# Designing a minibinder against a macadamia MATH domain protein

An exposed β-strand poses two chemical problems at once. Its backbone needs hydrogen-bond partners in the right register, while its side chains, here a mixture of aliphatic and charged groups with aromatic rings nearby, need a complementary surface. The site belongs to the MATH domain and coiled-coil domain-containing protein At3g58410-like from Macadamia integrifolia, and the sequence shown may be one domain of it. The binder has 93 residues. All structures and outcomes here are computed; none comes from an assay.

Target sequence: MTAGAISCNHIWKIEKFSELVKEFHSSEVFTAGDHKWRVNIWPKGNREEKGKSLSLFLELNDLTTLLPGRGVYVEAQLRVVDQVNGKHVERKFTVWFNDSIKTWGWGNFLSLNSLINQSKGYLVKDVCIIEAHLQLIGAIEKLGQKLE

Starting binder: MIEDARPNAEDGGRKIRILMRNEDGEEKTLSVRKDGDKRIIQYDDDEEKAYEINSVFVVPFGDLALKVRVRKNALILEYGDEVWLVKLYFRDQ

In the starting model, the binder's ninth strand and flanking loops run along the target's I137 to K146, making backbone hydrogen bonds through binder residues D81, V83, L85, K87 and Y89. The binder's first strand lies against the target's W96, I137, G138 and I140. Each variant is built on and compared with the reference, the best design up to that point.

## Variant 1: A9M and L85F

As a result of A9M and L85F, predicted affinity toward the target falls. On the binder's first strand, A9 touches the target's I137, and methionine extends that contact to Q135. On the ninth strand, F85 keeps the leucine's backbone hydrogen bond to target E141 and its contact with L143. The contacts do not explain the loss. Either larger side chain may fit less comfortably, and the starting design remains the reference.

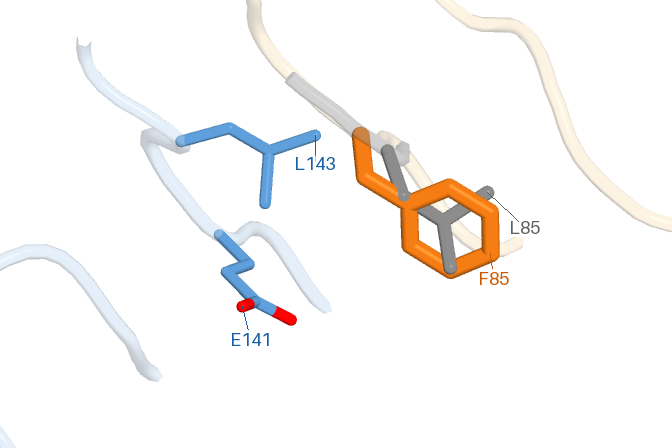
Binder substitution L85F beside target E141 and L143, with the old side chain in gray, the new one in orange and target residues in blue. In every panel, a dashed line is a polar contact in that particular model; the description keeps to bonds found in a majority of the models.

## Variant 2: D81A and W84L

For the binder in complex with the target, D81A with W84L is predicted to be affinity-neutral. Alanine at loop position 81 preserves the hydrogen bond to target K146, as befits a bond between backbones. On the ninth strand, W84 lies against the target's I140 and K142, whereas leucine reaches only K142, and binder E82 also loses its packing against that lysine. This design seems to tolerate the smaller footprint, unless the substitutions offset each other. Neither is kept.

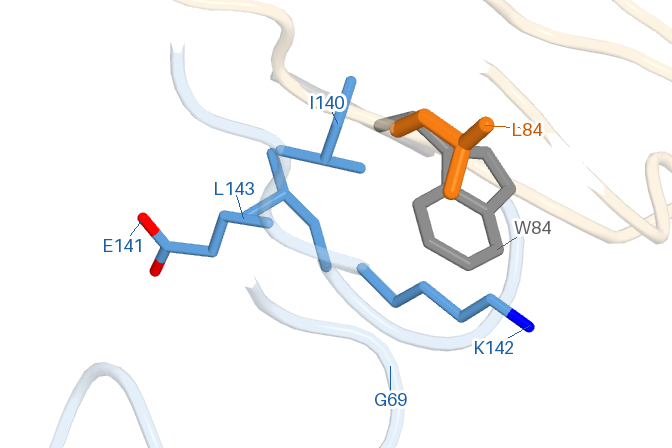
Binder substitution W84L with target G69 and I140 through L143.

## Variant 3: Y89E

The binder with Y89E is expected to bind the target far less avidly than the reference. Y89, in the loop after the ninth strand, rests against the target's I6, L136, I137 and G138 and makes a backbone hydrogen bond to I137. With glutamate, the complex cannot be modelled reliably, so there are no new contacts to read. The likely cause is that a charged carboxylate is a poor replacement for an aromatic ring on this nonpolar patch. Tyrosine stays.

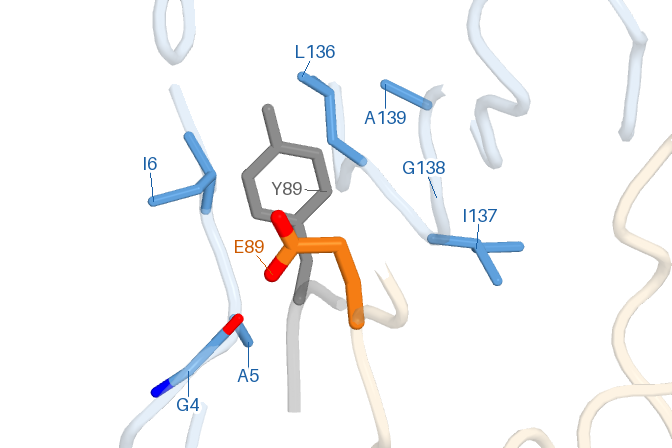
Binder substitution Y89E with target G4 through I6 and L136 through A139.

## Variant 4: L85I and Y89Q

Predicted binding after L85I and Y89Q is greatly reduced, and again no dependable arrangement of the complex emerges. Isoleucine adds a β-branch where binder L85 meets the target's E141 and L143, while glutamine puts a neutral amide in place of the tyrosine ring. Their effects cannot be separated, but the result fits the idea that position 89 needs a large hydrophobic surface, beyond merely being uncharged. Both are discarded.

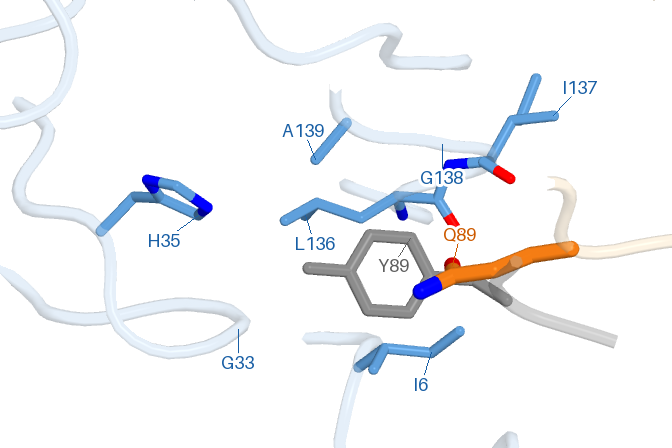
Binder substitution Y89Q with target I6, G33, H35 and L136 through A139.

## Variant 5: R6Q and A9L

With R6Q and A9L in the binder, computed binding holds steady. On the first strand, R6 lies against the target's W96, an aromatic partner well suited to arginine. Glutamine gives this up and only grazes target Y73 and I140. L9 keeps the alanine's contact with target I137, and binder P7 gains one with Y73. Small gains and losses may balance, and position 9 evidently has room for more than a methyl group. The reference is unchanged.

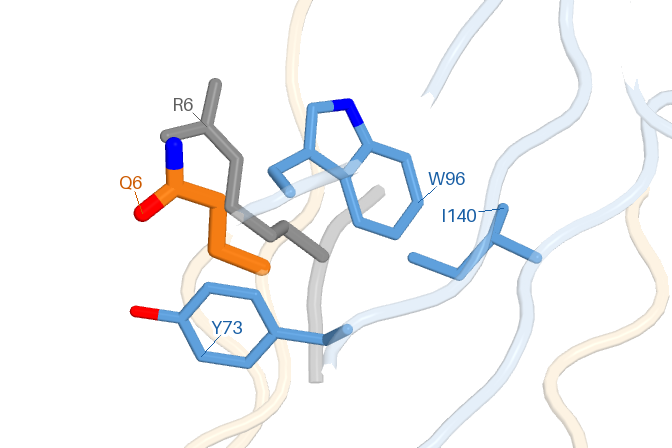
Binder substitution R6Q with target Y73, W96 and I140.

## Variant 6: D4E and V86A

The binder carrying D4E and V86A is predicted to bind more strongly than the reference. Position 4, on the first strand, has no lasting contact with the target as either acid. On the ninth strand, V86 sits against the target's I140, while alanine only brushes A139 and I140. Binder A5 now meets I140 instead. A smaller residue at 86 may let the first strand settle closer, although D4E could contribute indirectly. This variant becomes the reference.

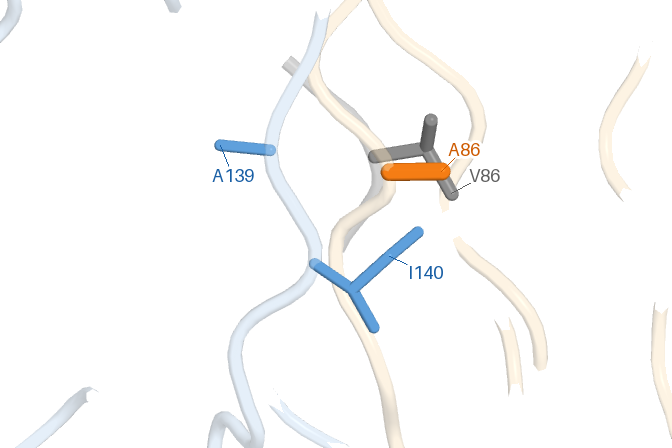
Binder substitution V86A with target A139 and I140.

## Variant 7: N8T and E78L

With N8T and E78L, the model indicates a gain in affinity. Binder N8, on the first strand, both touches and hydrogen-bonds to the target's Y73; threonine keeps the contact without the bond. On the eighth strand, E78 has no persistent partner, whereas leucine lies against target K146, whose methylene groups offer a nonpolar surface. That contact could help, as could threonine's preference for β-strands, but neither is isolated here. Both substitutions enter the reference.

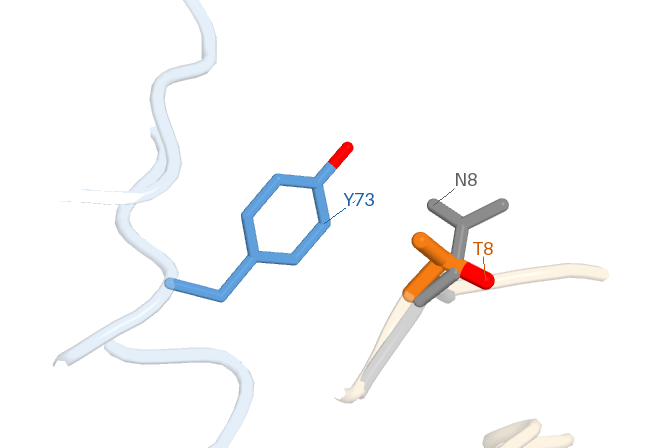
Binder substitution N8T beside target Y73.

## Variant 8: L78E and W84Y

The combination of L78E and W84Y is an affinity-reducing change in the modelled complex. Glutamate restored at binder position 78 makes only a glancing contact with target K146. In this reference, W84 spans the target's G69, I140, E141 and K142, and tyrosine retains only K142. Both substitutions give up nonpolar contact, so either could account for the decline. Neither is carried forward.

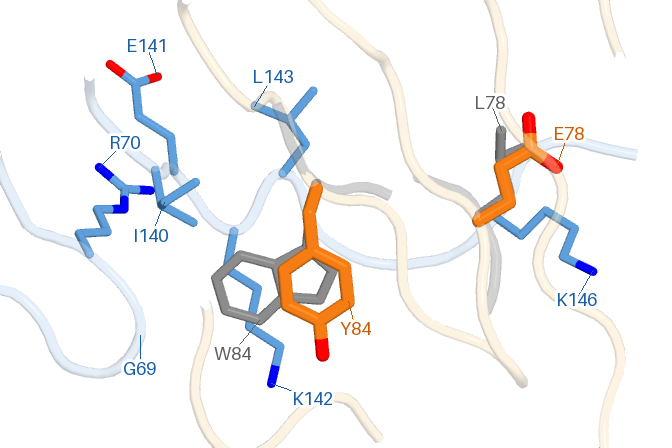
Binder substitutions W84Y and L78E with target G69, R70, I140 through L143, and K146.

## Variant 9: R6M and N73I

The binder with R6M and N73I should, by prediction, bind less avidly than the reference. Methionine preserves the arginine's contact with target W96, though without the positive charge. Binder N73, in a loop, touches the target's A3 and G4 and makes a hydrogen bond involving backbone with T2; isoleucine holds none of these. The backbone bond between binder D81 and target K146 also disappears. The lost contacts plausibly explain the decline, but R6M may share responsibility. The reference stands.

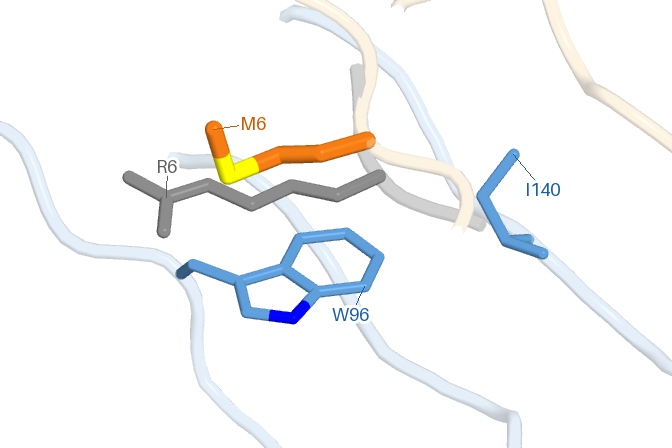
Binder substitution R6M with target W96 and I140.

## Variant 10: P7I

Binding after P7I is predicted to improve. On the binder's first strand, proline touches the target's W96, G138 and I140. Isoleucine keeps these and adds Y73 and A139, bridging the two aromatic residues and the target strand. The branched hydrocarbon probably fills this nonpolar surface more completely, and it also suits strand geometry better than proline. As the only substitution, P7I earns the credit and joins the reference.

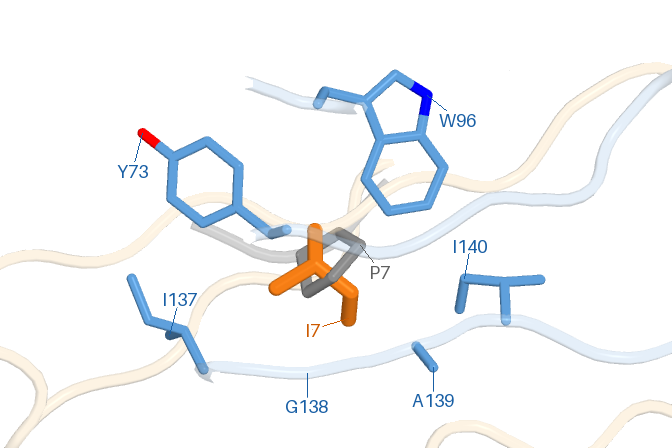
Binder substitution P7I with target Y73, W96 and I137 through I140.

## Variant 11: L78E

For L78E alone, the computed verdict on binding is essentially no change. In the current reference, binder L78 no longer has a consistent target contact, and glutamate only skims target L147. The leucine's earlier contact with K146 therefore looks dispensable, at least with I7 present. This hints that N8T mattered in variant 7 and W84Y in variant 8, though the background differs. L78 is retained.

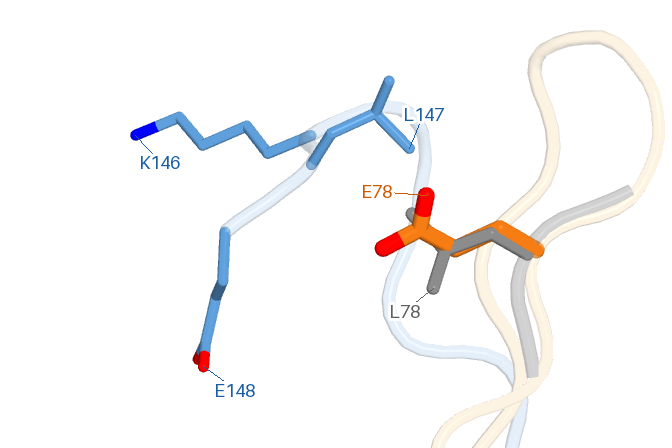
Binder substitution L78E with target K146, L147 and E148.

## Variant 12: W84Y

With W84Y alone, the binder is predicted to bind far more weakly than the reference. Tyrosine again keeps target K142 but loses G69, I140 and E141, and binder K87 stops packing against E141. A single ring with a polar hydroxyl apparently cannot cover the surface that the indole spans.

Leucine was tolerated here in variant 2, but alongside D81A and in a design where W84 reached neither G69 nor E141. The tryptophan may have become more important as the interface changed, and it stays.

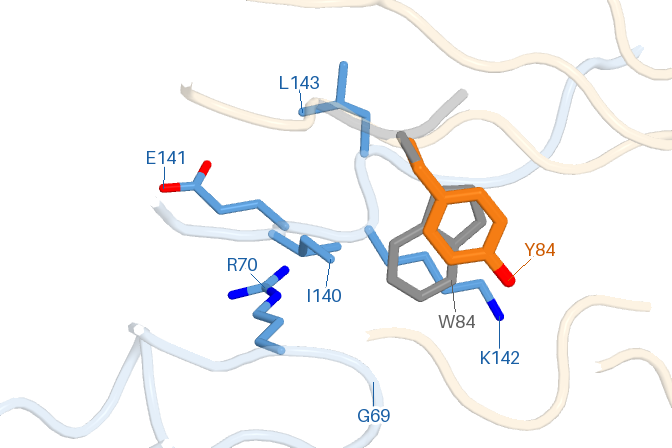
Binder substitution W84Y with target G69, R70 and I140 through L143.

## Variant 13: E26V and K72R

As a result of E26V and K72R, predicted affinity is neither gained nor lost. Position 26 on the binder's third strand and position 72 in a loop make no sustained contact with the target before or after. That probably explains why removing one charge and reshaping another has so little effect. Neither is adopted.

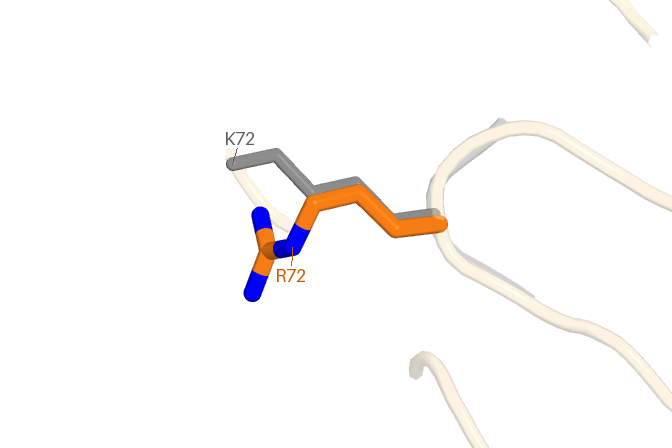
Binder substitution K72R, with no target residue close enough to be drawn.

## Variant 14: I7M and D81E

Together, I7M and D81E are modelled as an affinity-reducing change. Binder M7 reaches the same target residues as isoleucine: Y73, W96, G138, A139 and I140. E81 keeps the backbone bond to target K146 but loses the aspartate's packing against it, while binder L78 regains contact with that lysine. These shifts offer no clear explanation. Flexible methionine may fit less snugly, or the longer acid may sit less well in the loop. The reference keeps I7 and D81.

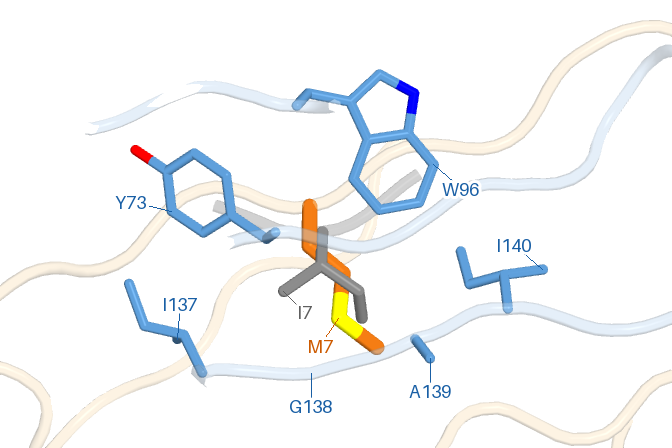
Binder substitution I7M with target Y73, W96 and I137 through I140.

## Variant 15: K72R

The binder with K72R alone is expected to bind about as avidly as the reference. Neither basic side chain engages the target from this loop position. The result agrees with variant 13 and suggests that E26V was also neutral there. K72 remains.

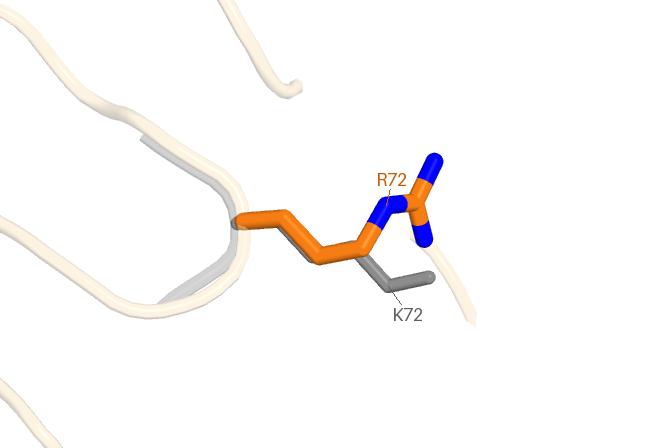
Binder substitution K72R, which has no target residue near enough to show.

## Variant 16: T8D

Predicted binding after T8D is about the same. In this reference, binder T8 makes only marginal contact with the target's Y73, and aspartate does likewise. The side chain is probably exposed enough to carry a charge, and strand preference seems to matter little here, which leaves the gain in variant 7 without a firm explanation. T8 is kept.

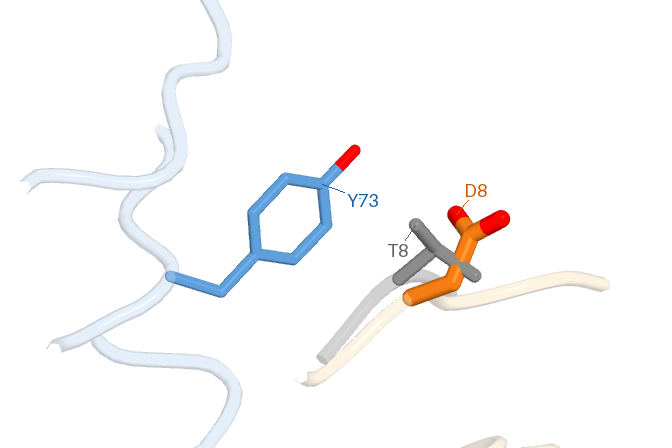
Binder substitution T8D beside target Y73.

## What this target wants from a binder

The best design is the one from variant 10, carrying D4E, P7I, N8T, E78L and V86A. It is predicted to bind far better than the starting design, and its interface is modelled with confidence.

Final binder: MIEEARITAEDGGRKIRILMRNEDGEEKTLSVRKDGDKRIIQYDDDEEKAYEINSVFVVPFGDLALKVRVRKNALILLYGDEVWLAKLYFRDQ

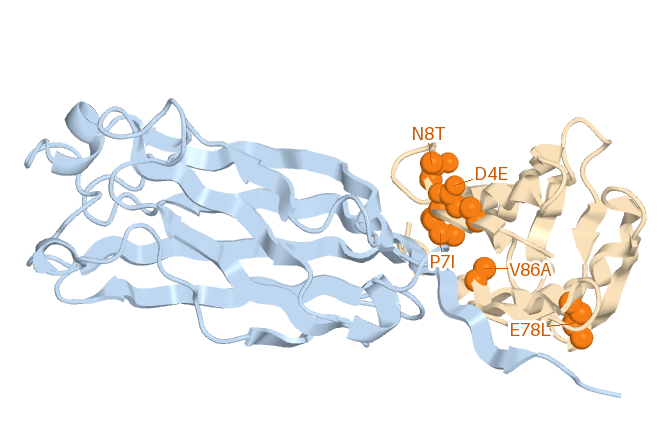
The whole final complex, with the target in pale blue, the binder in pale orange and side chains that differ from the start as orange spheres.

The predictions favor a binder that pairs backbone to backbone with the target strand, through binder positions 81, 83, 85, 87 and 89, and covers the neighboring nonpolar surfaces. Three binder side chains have the clearest support: isoleucine at 7 against target Y73, W96 and G138 to I140; tryptophan at 84 across target G69 and I140 to K142; and tyrosine at 89 against target I6 and L136 to G138.

Alanine at binder position 86 and leucine at 85 are also favored, though only on evidence from paired substitutions. The final model has salt bridges from binder E82 to target K142, from binder K87 to target D34 and E141, and from binder R91 to target E75, none of them tested directly. Binder positions 26, 72 and 78 appear permissive, and 8 accepts threonine or aspartate.

The predictions argue against glutamate at binder position 89, probably against glutamine there too, and against tyrosine at 84. They also give no support to adding hydrophobic bulk indiscriminately: the clearest gain from a single substitution comes where the new side chain extends across an existing nonpolar patch.